# Reshaping a Nanobody Against a VRR-NUC Protein, One Variant at a Time

The target is a bacterial VRR-NUC domain-containing protein, and the binder is a nanobody.

Target sequence: MSNGVVEGFNPAKKPKKREFKIEDYLKEQVEKIGGKCYKFVSPGYDGMPDRIVVFSGCVIFVETKRPGKKPRALQKIRLEELQMQGVITAVVSTKKEADFIVDFLSTRYWRT

Starting nanobody, numbered sequentially along the chain: EVQLVESGGGLVQAGGSLRLSCVASGITIKGKMMAWYRQPPGNERDWVATIGETLALYADSVKGRFTVSRDNAKNTLYLQMNSLEPEDTATYYCWDRKRNIWGQGTLVTVSS

Predicted complex (target, then binder):
């Protein structure tokens, strides 16, 4: 179940200020355009990106970081390995960066 | 009137490098998603790279060899092309897909 799903229909529950997570924001924005943003888990390989974003034949592996944070050394290696296999990768740490990913997908830049 | 003017193309030997420029006038490129495309002789235009404020995405065929960048103060988009190969021969265009504005292109010829 994704974070941010309202618990049933409970309008009386006071809003709890939810800590902003770029990962949740990216997922929400990708889903708004009809794409999928799956959590990626690779038990045999540490440092893999957090999310697989899929829309209309395009696949992007996304490493999400808090603003100002950079990928760790192993995460950089995994991104490079994926890139060498022809997979689009990105490191996303801000709303603007997530919006860029979504806009790239929705305008279908990779298809011309 | 909005114009995009590409420059920096020319003849280069395989393994060489070129830096293409795209100077925009009539609009400010800061904050805008911009792209490079190329059209090989006798073929359709292919996507090369797309850049937002901080992120860039690349076609598989150029990943690791080409770098897109921007200088918002000069209102200019760049494409650094390294390790050029004969299949990189094409007319290169910068493009604002949202406004459907193309430059006139700059020819890159890579010889063996």
């Amino acid at each position: 179940m994704s974070n941010g799903v309202v618990e049933g229909f409970n309008p009386a529950k006071k809003p709890k200020k939810r800590e902003f997570k770029i990962e949740d924001y990216l997922k929400e924005q990708v889903e708004k355009i009809g794409g999928k943003c799956y959590k990626f888990v690779s038990p045999g390989y540490d440092g893999m990106p957090d999310r697989i974003v899929v829309f209309s034949g395009c696949v992007i592996f996304v490493e999400t970081k808090r603003p100002g944070k950079k990928p760790r050394a192993l995460q950089k290696i995994r991104l490079e390995e994926l890139q060498m296999q022809g997979v689009i990768t990105a490191v996303v740490s801000t709303k603007k960066e997530a919006d860029f990913i979504v806009d790239f997908l929705s305008t279908r830049y990779w298809r011309t | 009137e909005v114009q995009l003017v590409e420059s920096g193309g020319g003849l280069v030997q395989a393994g060489g490098s070129l830096r293409l420029s795209c100077v925009a006038s009539g609009i400010t490129i800061k904050g805008k998603m911009m792209a490079w495309y190329r059209q090989p002789p006798g073929n359709e235009r292919d996507w090369v790279a797309t850049i937002g404020e901080t992120l860039a995405l690349y076609a598989d065929s150029v990943k690791g060899r080409f770098t897109v960048s921007r200088d918002n103060a000069k209102n200019t988009l760049y494409l650094q092309m390294n390790s050029l190969e004969p299949e990189d021969t094409a007319t290169y265009y910068c493009w604002d897909r949202k406004r459907n504005i193309w430059g006139q292109g700059t020819l890159v010829t890579v010889s063996s």

Every structure and every verdict on binding here is computed, not measured.

## 1. L55D + A56L

Both residues sit in the nanobody's CDR2. In the starting design, the first reference, Leu55 packs against the target's Glu97, Phe100 and Ile101, while its neighbor Ala56 only grazes Phe100. Where does the variant land relative to the reference?

**Result:** Well below it, by prediction. The model can't settle on a dependable placement for the variant, so there are no new contacts to read. A likely contributor is charge: Asp55 brings a negative side chain to a spot beside the target's Glu97, which is also negative. The reference stays as it was.

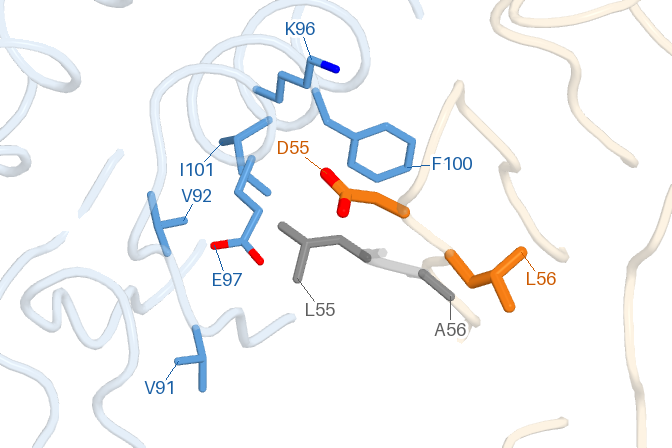
L55D and A56L in close-up, with the old side chains gray, the new ones orange and target residues including Glu97, Phe100 and Ile101 blue. Each close-up shows one of several predicted models, with close polar atoms joined by dashes; the text counts only contacts that most of the models share.

## 2. T28I + L57F + R99Y

Thr28 (CDR1) and Arg99 (CDR3) make no steady contact with the target. Leu57, in CDR2, packs against the target's Ile88, Phe100, Ile101 and Phe104. Do these mutations affect how the nanobody binds the target?

**Result:** They seem to: predicted binding improves. Phe57 keeps all of Leu57's contacts and adds Ala90, while Ile28 and Tyr99 still touch nothing. Elsewhere, Met33 and Ala35 lose their packing on the target's Tyr109. The larger, aromatic Phe57 probably fills this greasy patch better, though the three mutations were not separated. All three carry forward into the new reference.

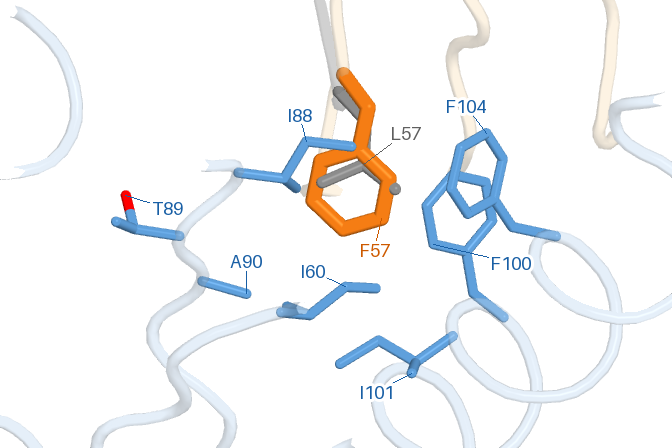
L57F in close-up, among target residues including Ile88, Ala90, Phe100, Ile101 and Phe104.

## 3. T54I + F57Y + W95R

Thr54 (CDR2) hydrogen-bonds to the target's Glu97. Phe57 sits in the patch formed by Ile88, Ala90, Phe100, Ile101 and Phe104. Trp95 (CDR3) packs on the target's Thr107 and Trp110. Is predicted binding lower or higher with all three changed?

**Result:** Lower, by a wide margin. No trustworthy pose emerges, so the new side chains can't be assigned contacts. One plausible factor is that Ile54 has no polar group with which to replace the hydrogen bond to Glu97. The blame can't be divided among the three, and the reference is unchanged.

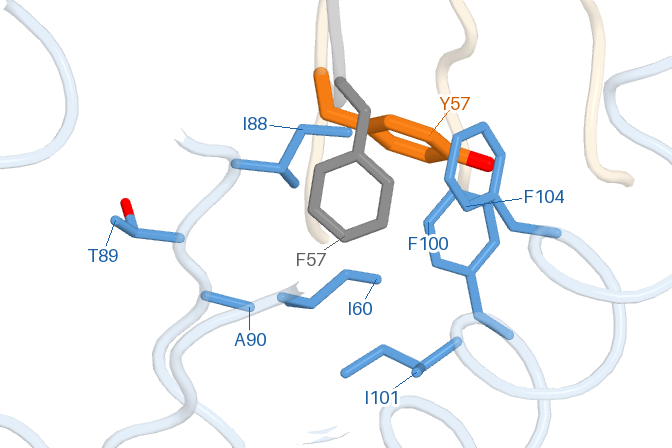
F57Y laid onto the earlier design's pose, with target residues including Ile88, Ala90, Phe100 and Phe104.

## 4. T54V + L55W

These CDR2 neighbors share the target's Glu97: Thr54 hydrogen-bonds to it, and Leu55 packs on it along with Ala90, Phe100 and Ile101. Should we expect a boost from this variant?

**Result:** No, the prediction is a steep decline. Again the model offers no reliable interface. Val54 is close to Thr54 in size but lacks its hydroxyl, so the lost hydrogen bond may matter. Trp55 is also far bulkier than Leu55, and this pairing can't say which change hurts more. The reference stands.

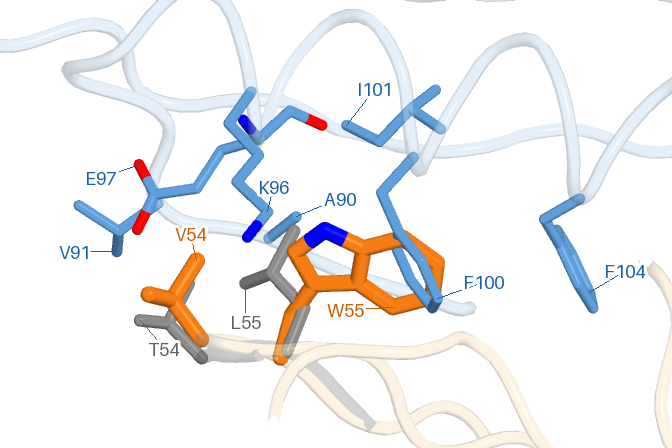
T54V and L55W laid onto the earlier design's pose, near target residues including Ala90, Glu97, Phe100 and Ile101.

## 5. G52L + F57L + R97I

Gly52 (CDR2) lightly grazes the target's Phe100. Phe57 packs in the patch around Ile88, Ala90, Phe100, Ile101 and Phe104. Arg97 (CDR3) packs on the target's Asp103 and Thr107 and forms a salt bridge with Asp103. How would you classify the effect on binding: increased, decreased or unchanged?

**Result:** Decreased, and strongly, according to the prediction. The variant has no well-defined modelled interface. Ile97 is uncharged, so it can't restore the salt bridge to Asp103, which probably contributes. The three mutations remain entangled, and none is kept.

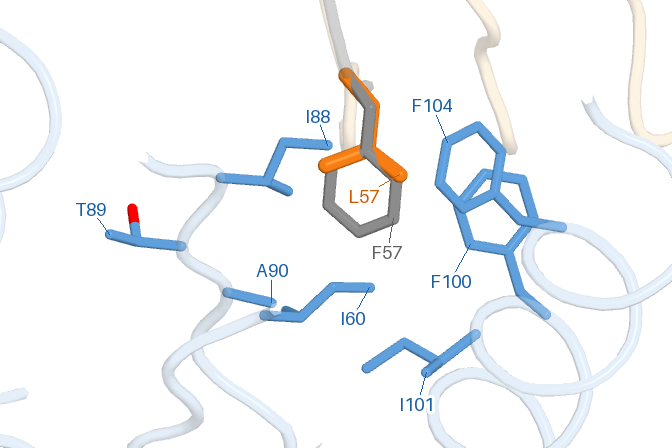
F57L laid onto the earlier design's pose, with target residues including Ile88, Ala90, Phe100 and Phe104.

## 6. G31R + L55K + R97Y

Gly31 (CDR1) comes only marginally close to the target's Lys96. Leu55 packs on Ala90, Glu97, Phe100 and Ile101, and Arg97 makes its salt bridge with Asp103. Is the effect on affinity positive, negative or null?

**Result:** Negative, with a large predicted drop. The modelled complex is too uncertain to show new contacts. Lys55 could in principle attract Glu97, but it also places a charge among mostly hydrophobic neighbors, a likely cost. The other two mutations may share the damage. The reference holds.

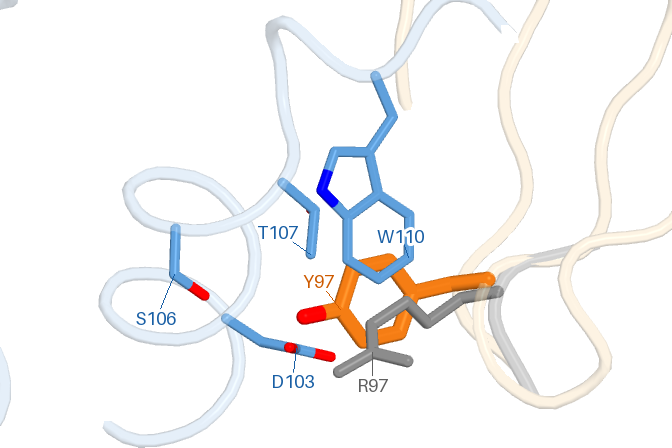
R97Y laid onto the earlier design's pose, with the target's Asp103, Ser106, Thr107 and Trp110.

## 7. K30S + Y99N

Lys30 is in CDR1 and Tyr99 in CDR3. Neither makes a steady contact with the target. Where does this variant land relative to the reference?

**Result:** Above it, by prediction. Ser30 and Asn99 don't touch the target either. The changes appear elsewhere: Met33 and Ala35 pack on the target's Tyr109 again, and Tyr37 regains a hydrogen bond to that residue's backbone. In exchange, Leu55 gives up Ala90 and Ile101. The contacts don't explain how the two mutations bring this about. Both carry forward.

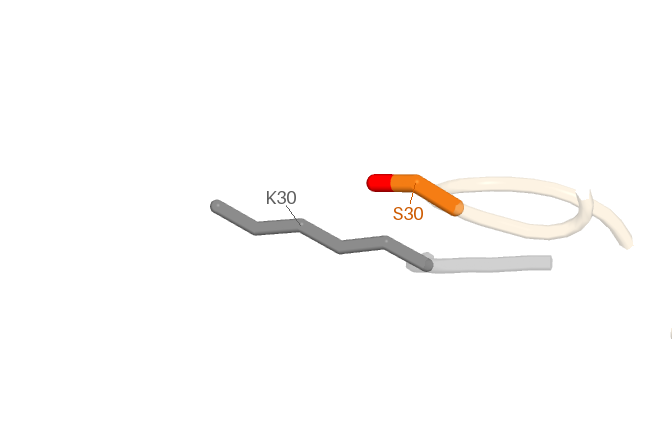
K30S in close-up, with no target residue close enough to be drawn.

## 8. F57L + R97Y

In the new reference, Phe57 packs on the target's Ile60, Ile88, Ala90, Phe100, Ile101 and Phe104. Arg97 hydrogen-bonds to Thr107 and packs on Thr107 and Tyr109. Does changing both affect how the nanobody binds?

**Result:** It seems to: predicted binding weakens. This time the pose is readable. Leu57 keeps only Ile88, Phe100 and Phe104, and Tyr97 packs on Asp103 and Thr107. Met33 and Ala35 also lose Tyr109. The smaller Leu57 probably covers less of the hydrophobic patch, but the share due to Tyr97 is unknown. The reference stays.

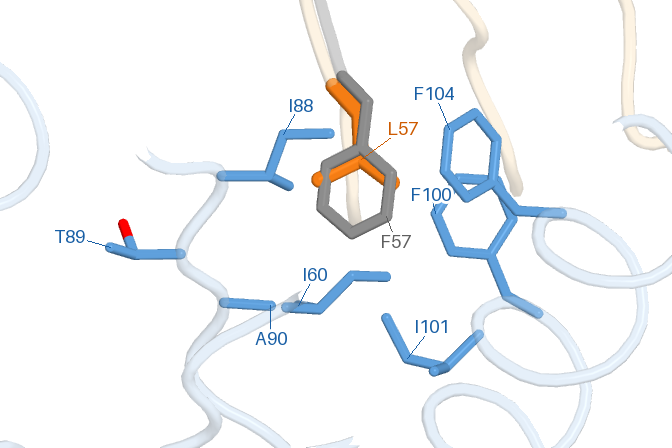
F57L in close-up, with target residues including Ile60, Ile88, Ala90, Phe100 and Phe104.

## 9. G52Q + L55D

Gly52 just grazes the target's Phe100, while Leu55 packs on Glu97 and Phe100. Is predicted binding lower or higher after this pair of CDR2 mutations?

**Result:** Much lower. The model loses any firm placement of the nanobody. As in the first variant, Asp55 would put a negative charge near the negative Glu97, a likely source of repulsion. Gln52 may add to the problem, since it is much larger than glycine. Neither mutation is kept.

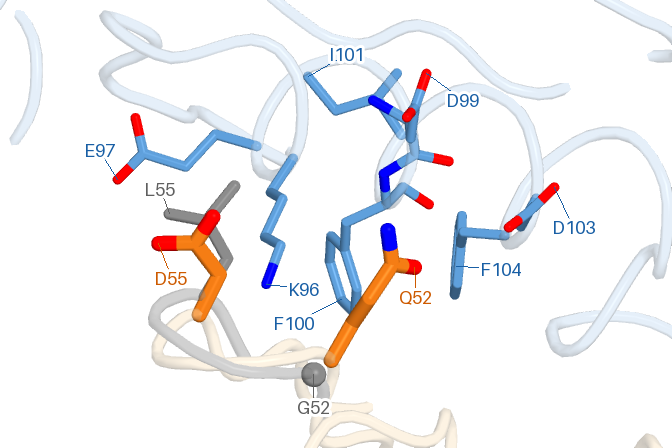
G52Q and L55D laid onto the earlier design's pose, near target residues including Lys96, Glu97 and Phe100.

## 10. I51R + L55H + R97A

Ile51 (CDR2) has only a fleeting contact with the target's Phe100. Leu55 packs on Glu97 and Phe100. Arg97 hydrogen-bonds to Thr107 and packs on Thr107 and Tyr109. Should we expect a boost?

**Result:** No, a sharp decline is predicted. Yet His55 looks busy: it packs on Ala90, Glu97 and Phe100 and hydrogen-bonds to the backbone of Val91. Arg51 still only grazes Phe100, and Ala97 keeps just Tyr109. Tyr37 also loses its hydrogen bonds to Tyr109's backbone and to Thr112. Ala97 is too short and nonpolar to replace Arg97's hydrogen bond, which may outweigh the gains at His55. The reference is unchanged.

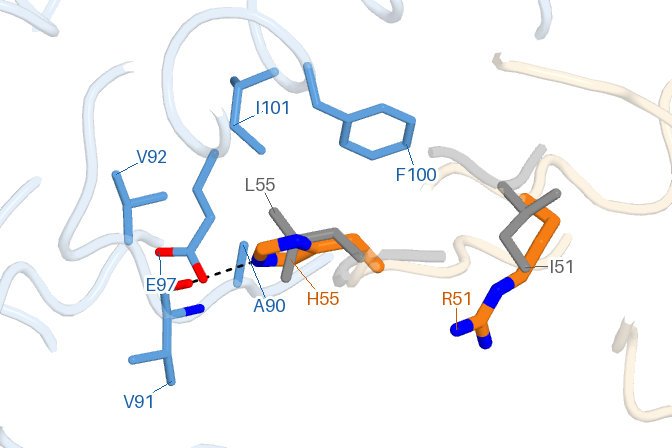
I51R and L55H in close-up, with target residues including Ala90, Val91, Glu97 and Phe100.

## 11. T54H + L55Y + F57Q

All three positions are in CDR2. Thr54 hydrogen-bonds to the target's Glu97, Leu55 packs on Glu97 and Phe100, and Phe57 fills the patch from Ile60 to Phe104. How would you classify the effect on binding?

**Result:** Decreased, by a large predicted amount. No interface can be read with confidence. Gln57 is a plausible weak point, since it puts a polar side chain where the target offers mainly hydrophobic ones. With three neighbors changed together, that remains a guess. The reference stands.

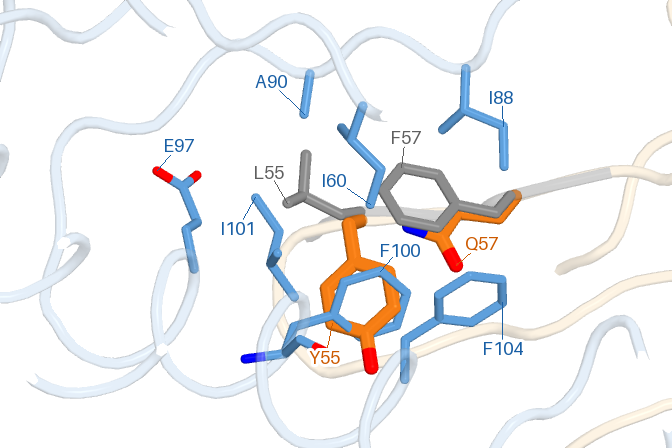
L55Y and F57Q laid onto the earlier design's pose, with target residues including Ile88, Ala90, Glu97 and Phe100.

## 12. T50R + E53Q

Thr50 (CDR2) packs on the target's Phe100, Phe104 and Tyr109. Glu53, in the same loop, forms a salt bridge with the target's Lys96. Is the effect on affinity positive, negative or null?

**Result:** Negative, and the predicted loss is large. The model gives no dependable pose. Arg50 is much bigger than Thr50 and charged, which probably suits this aromatic surrounding poorly. Gln53 is neutral and can't keep the salt bridge, so either mutation could be at fault. Both are dropped.

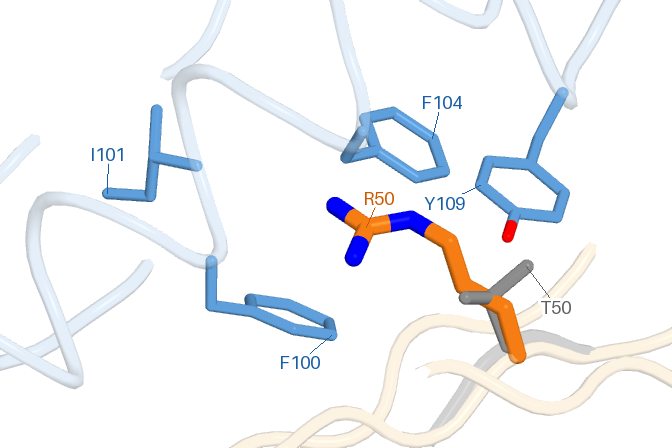
T50R laid onto the earlier design's pose, with the target's Phe100, Ile101, Phe104 and Tyr109.

## 13. A35P + T54W

Ala35 (CDR1) packs on the target's Tyr109, and Thr54 hydrogen-bonds to Glu97. Where does the variant land relative to the reference?

**Result:** Far below it, by prediction. The new side chains have no settled position against the target. Trp54 is much larger than Thr54 and may not fit the space beside Glu97. Pro35 could also disturb the loop, and nothing here separates the two. The reference remains.

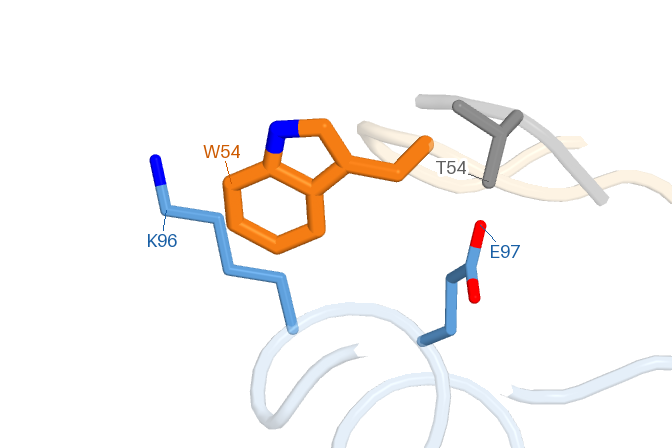
T54W in close-up, beside the target's Lys96 and Glu97.

## 14. S30K + F57L

This variant restores the starting residues at two positions. Ser30 touches nothing on the target, while Phe57 packs on Ile60, Ile88, Ala90, Phe100, Ile101 and Phe104. Do the mutations affect how the nanobody binds?

**Result:** They seem to: predicted binding weakens greatly. Lys30 makes no steady contact, and Leu57 reaches only Ile88, Phe100 and Phe104. Leu55 gains Ile101, but Met33 loses Phe104 and Tyr37 loses its hydrogen bond to Thr112. The reduced hydrophobic packing at position 57 is the likelier cause, though Lys30 may contribute without touching the target. The reference is kept.

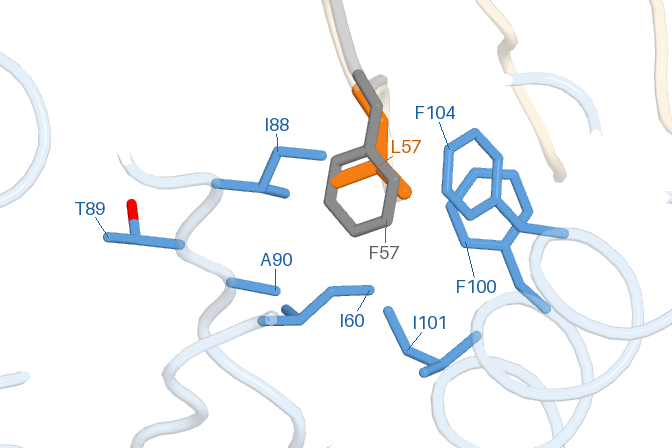
F57L in close-up, with target residues including Ile60, Ile88, Ala90, Ile101 and Phe104.

## 15. I28T + W95M

Ile28 (CDR1) has no steady contact, and Thr28 would restore the starting residue. Trp95 (CDR3) packs on the target's Thr107 and Tyr109. Is predicted binding lower or higher?

**Result:** Higher. Thr28 and Met95 make no steady contact, so the packing from Trp95 is gone. Tyr37 also loses Thr112. Meanwhile, Arg97 gains a hydrogen bond to the backbone of Thr107. That bond may help, but the contacts don't fully account for the gain. Both mutations carry forward.

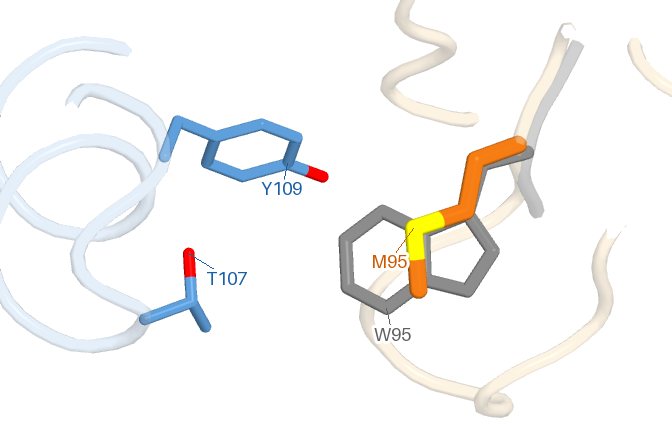
W95M in close-up, with the target's Thr107 and Tyr109.

## 16. M33I + L55P

Met33 (CDR1) packs on the target's Phe100, Asp103, Phe104 and Tyr109. Leu55 packs on Glu97 and Phe100. Should we expect a boost?

**Result:** No, a decline is predicted. Ile33 loses Phe104, and Pro55 keeps only Phe100. Thr54's hydrogen bond to Glu97 disappears too, although Thr54 itself is unchanged. The thinner hydrophobic packing probably hurts, but the two mutations can't be told apart. The reference stays.

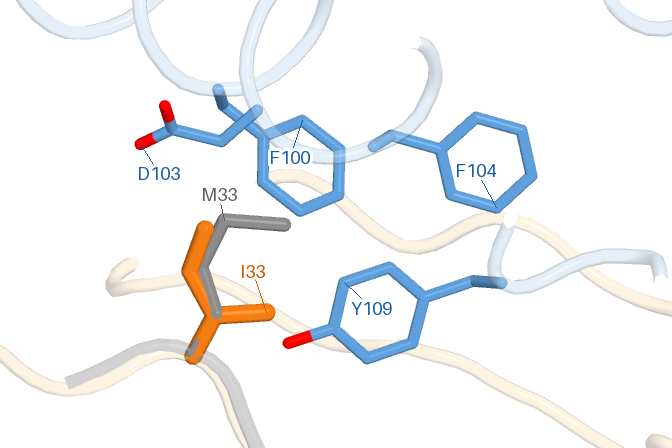
M33I in close-up, with the target's Phe100, Asp103, Phe104 and Tyr109.

## The final design

The best design is the reference from variant 15. It differs from the start by K30S + L57F + W95M + R99N, and its predicted binding is far better.

Final nanobody sequence: EVQLVESGGGLVQAGGSLRLSCVASGITISGKMMAWYRQPPGNERDWVATIGETLAFYADSVKGRFTVSRDNAKNTLYLQMNSLEPEDTATYYCMDRKNNIWGQGTLVTVSS

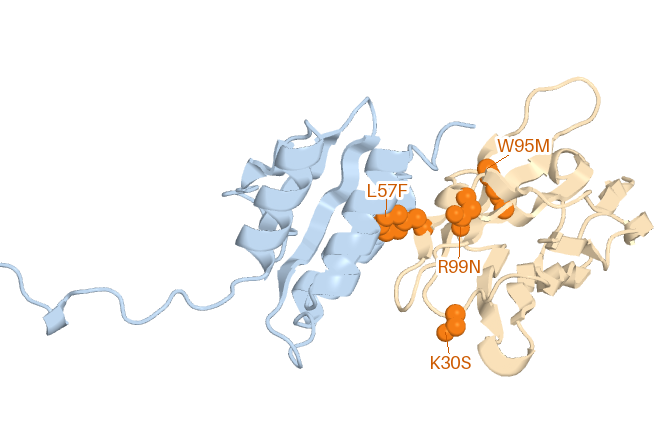
The whole final complex, with the target pale blue, the nanobody pale orange and the side chains that differ from the start shown as orange spheres.

## What this target wants from a binder

The predictions favor a hydrophobic center. Position 57 faces Ile60, Ile88, Ala90, Phe100, Ile101 and Phe104, and a large, purely hydrophobic aromatic looks best there. Phe arrived in an improved variant, while every variant replacing it with Leu, Tyr or Gln fell back, always alongside other mutations. Next to it, Leu55 appears well suited to Glu97 and Phe100. Asp, Lys, His, Trp, Tyr and Pro all appeared there in losing variants, so extra contacts alone are no guarantee.

Around that center, modest polar or charged side chains seem to matter. Thr54 hydrogen-bonds to Glu97, and no variant replacing it with Ile, Val, His or Trp held up. Arg97 reaches the Thr107 region, and swaps to Ile, Tyr or Ala all came in losing combinations. Glu53 opposite Lys96 and Lys98 opposite Asp103 form matching charge pairs in the model.

Near Tyr109, the predictions favor keeping compact Thr50 and Ala35 along with flexible Met33. The things to avoid are negative charge beside Glu97, polar groups in the hydrophobic patch and bulk where a small residue already fits. Positions 30, 95 and 99 are a reminder that residues without steady contacts in the final model can still accompany predicted gains, for reasons the contacts don't reveal.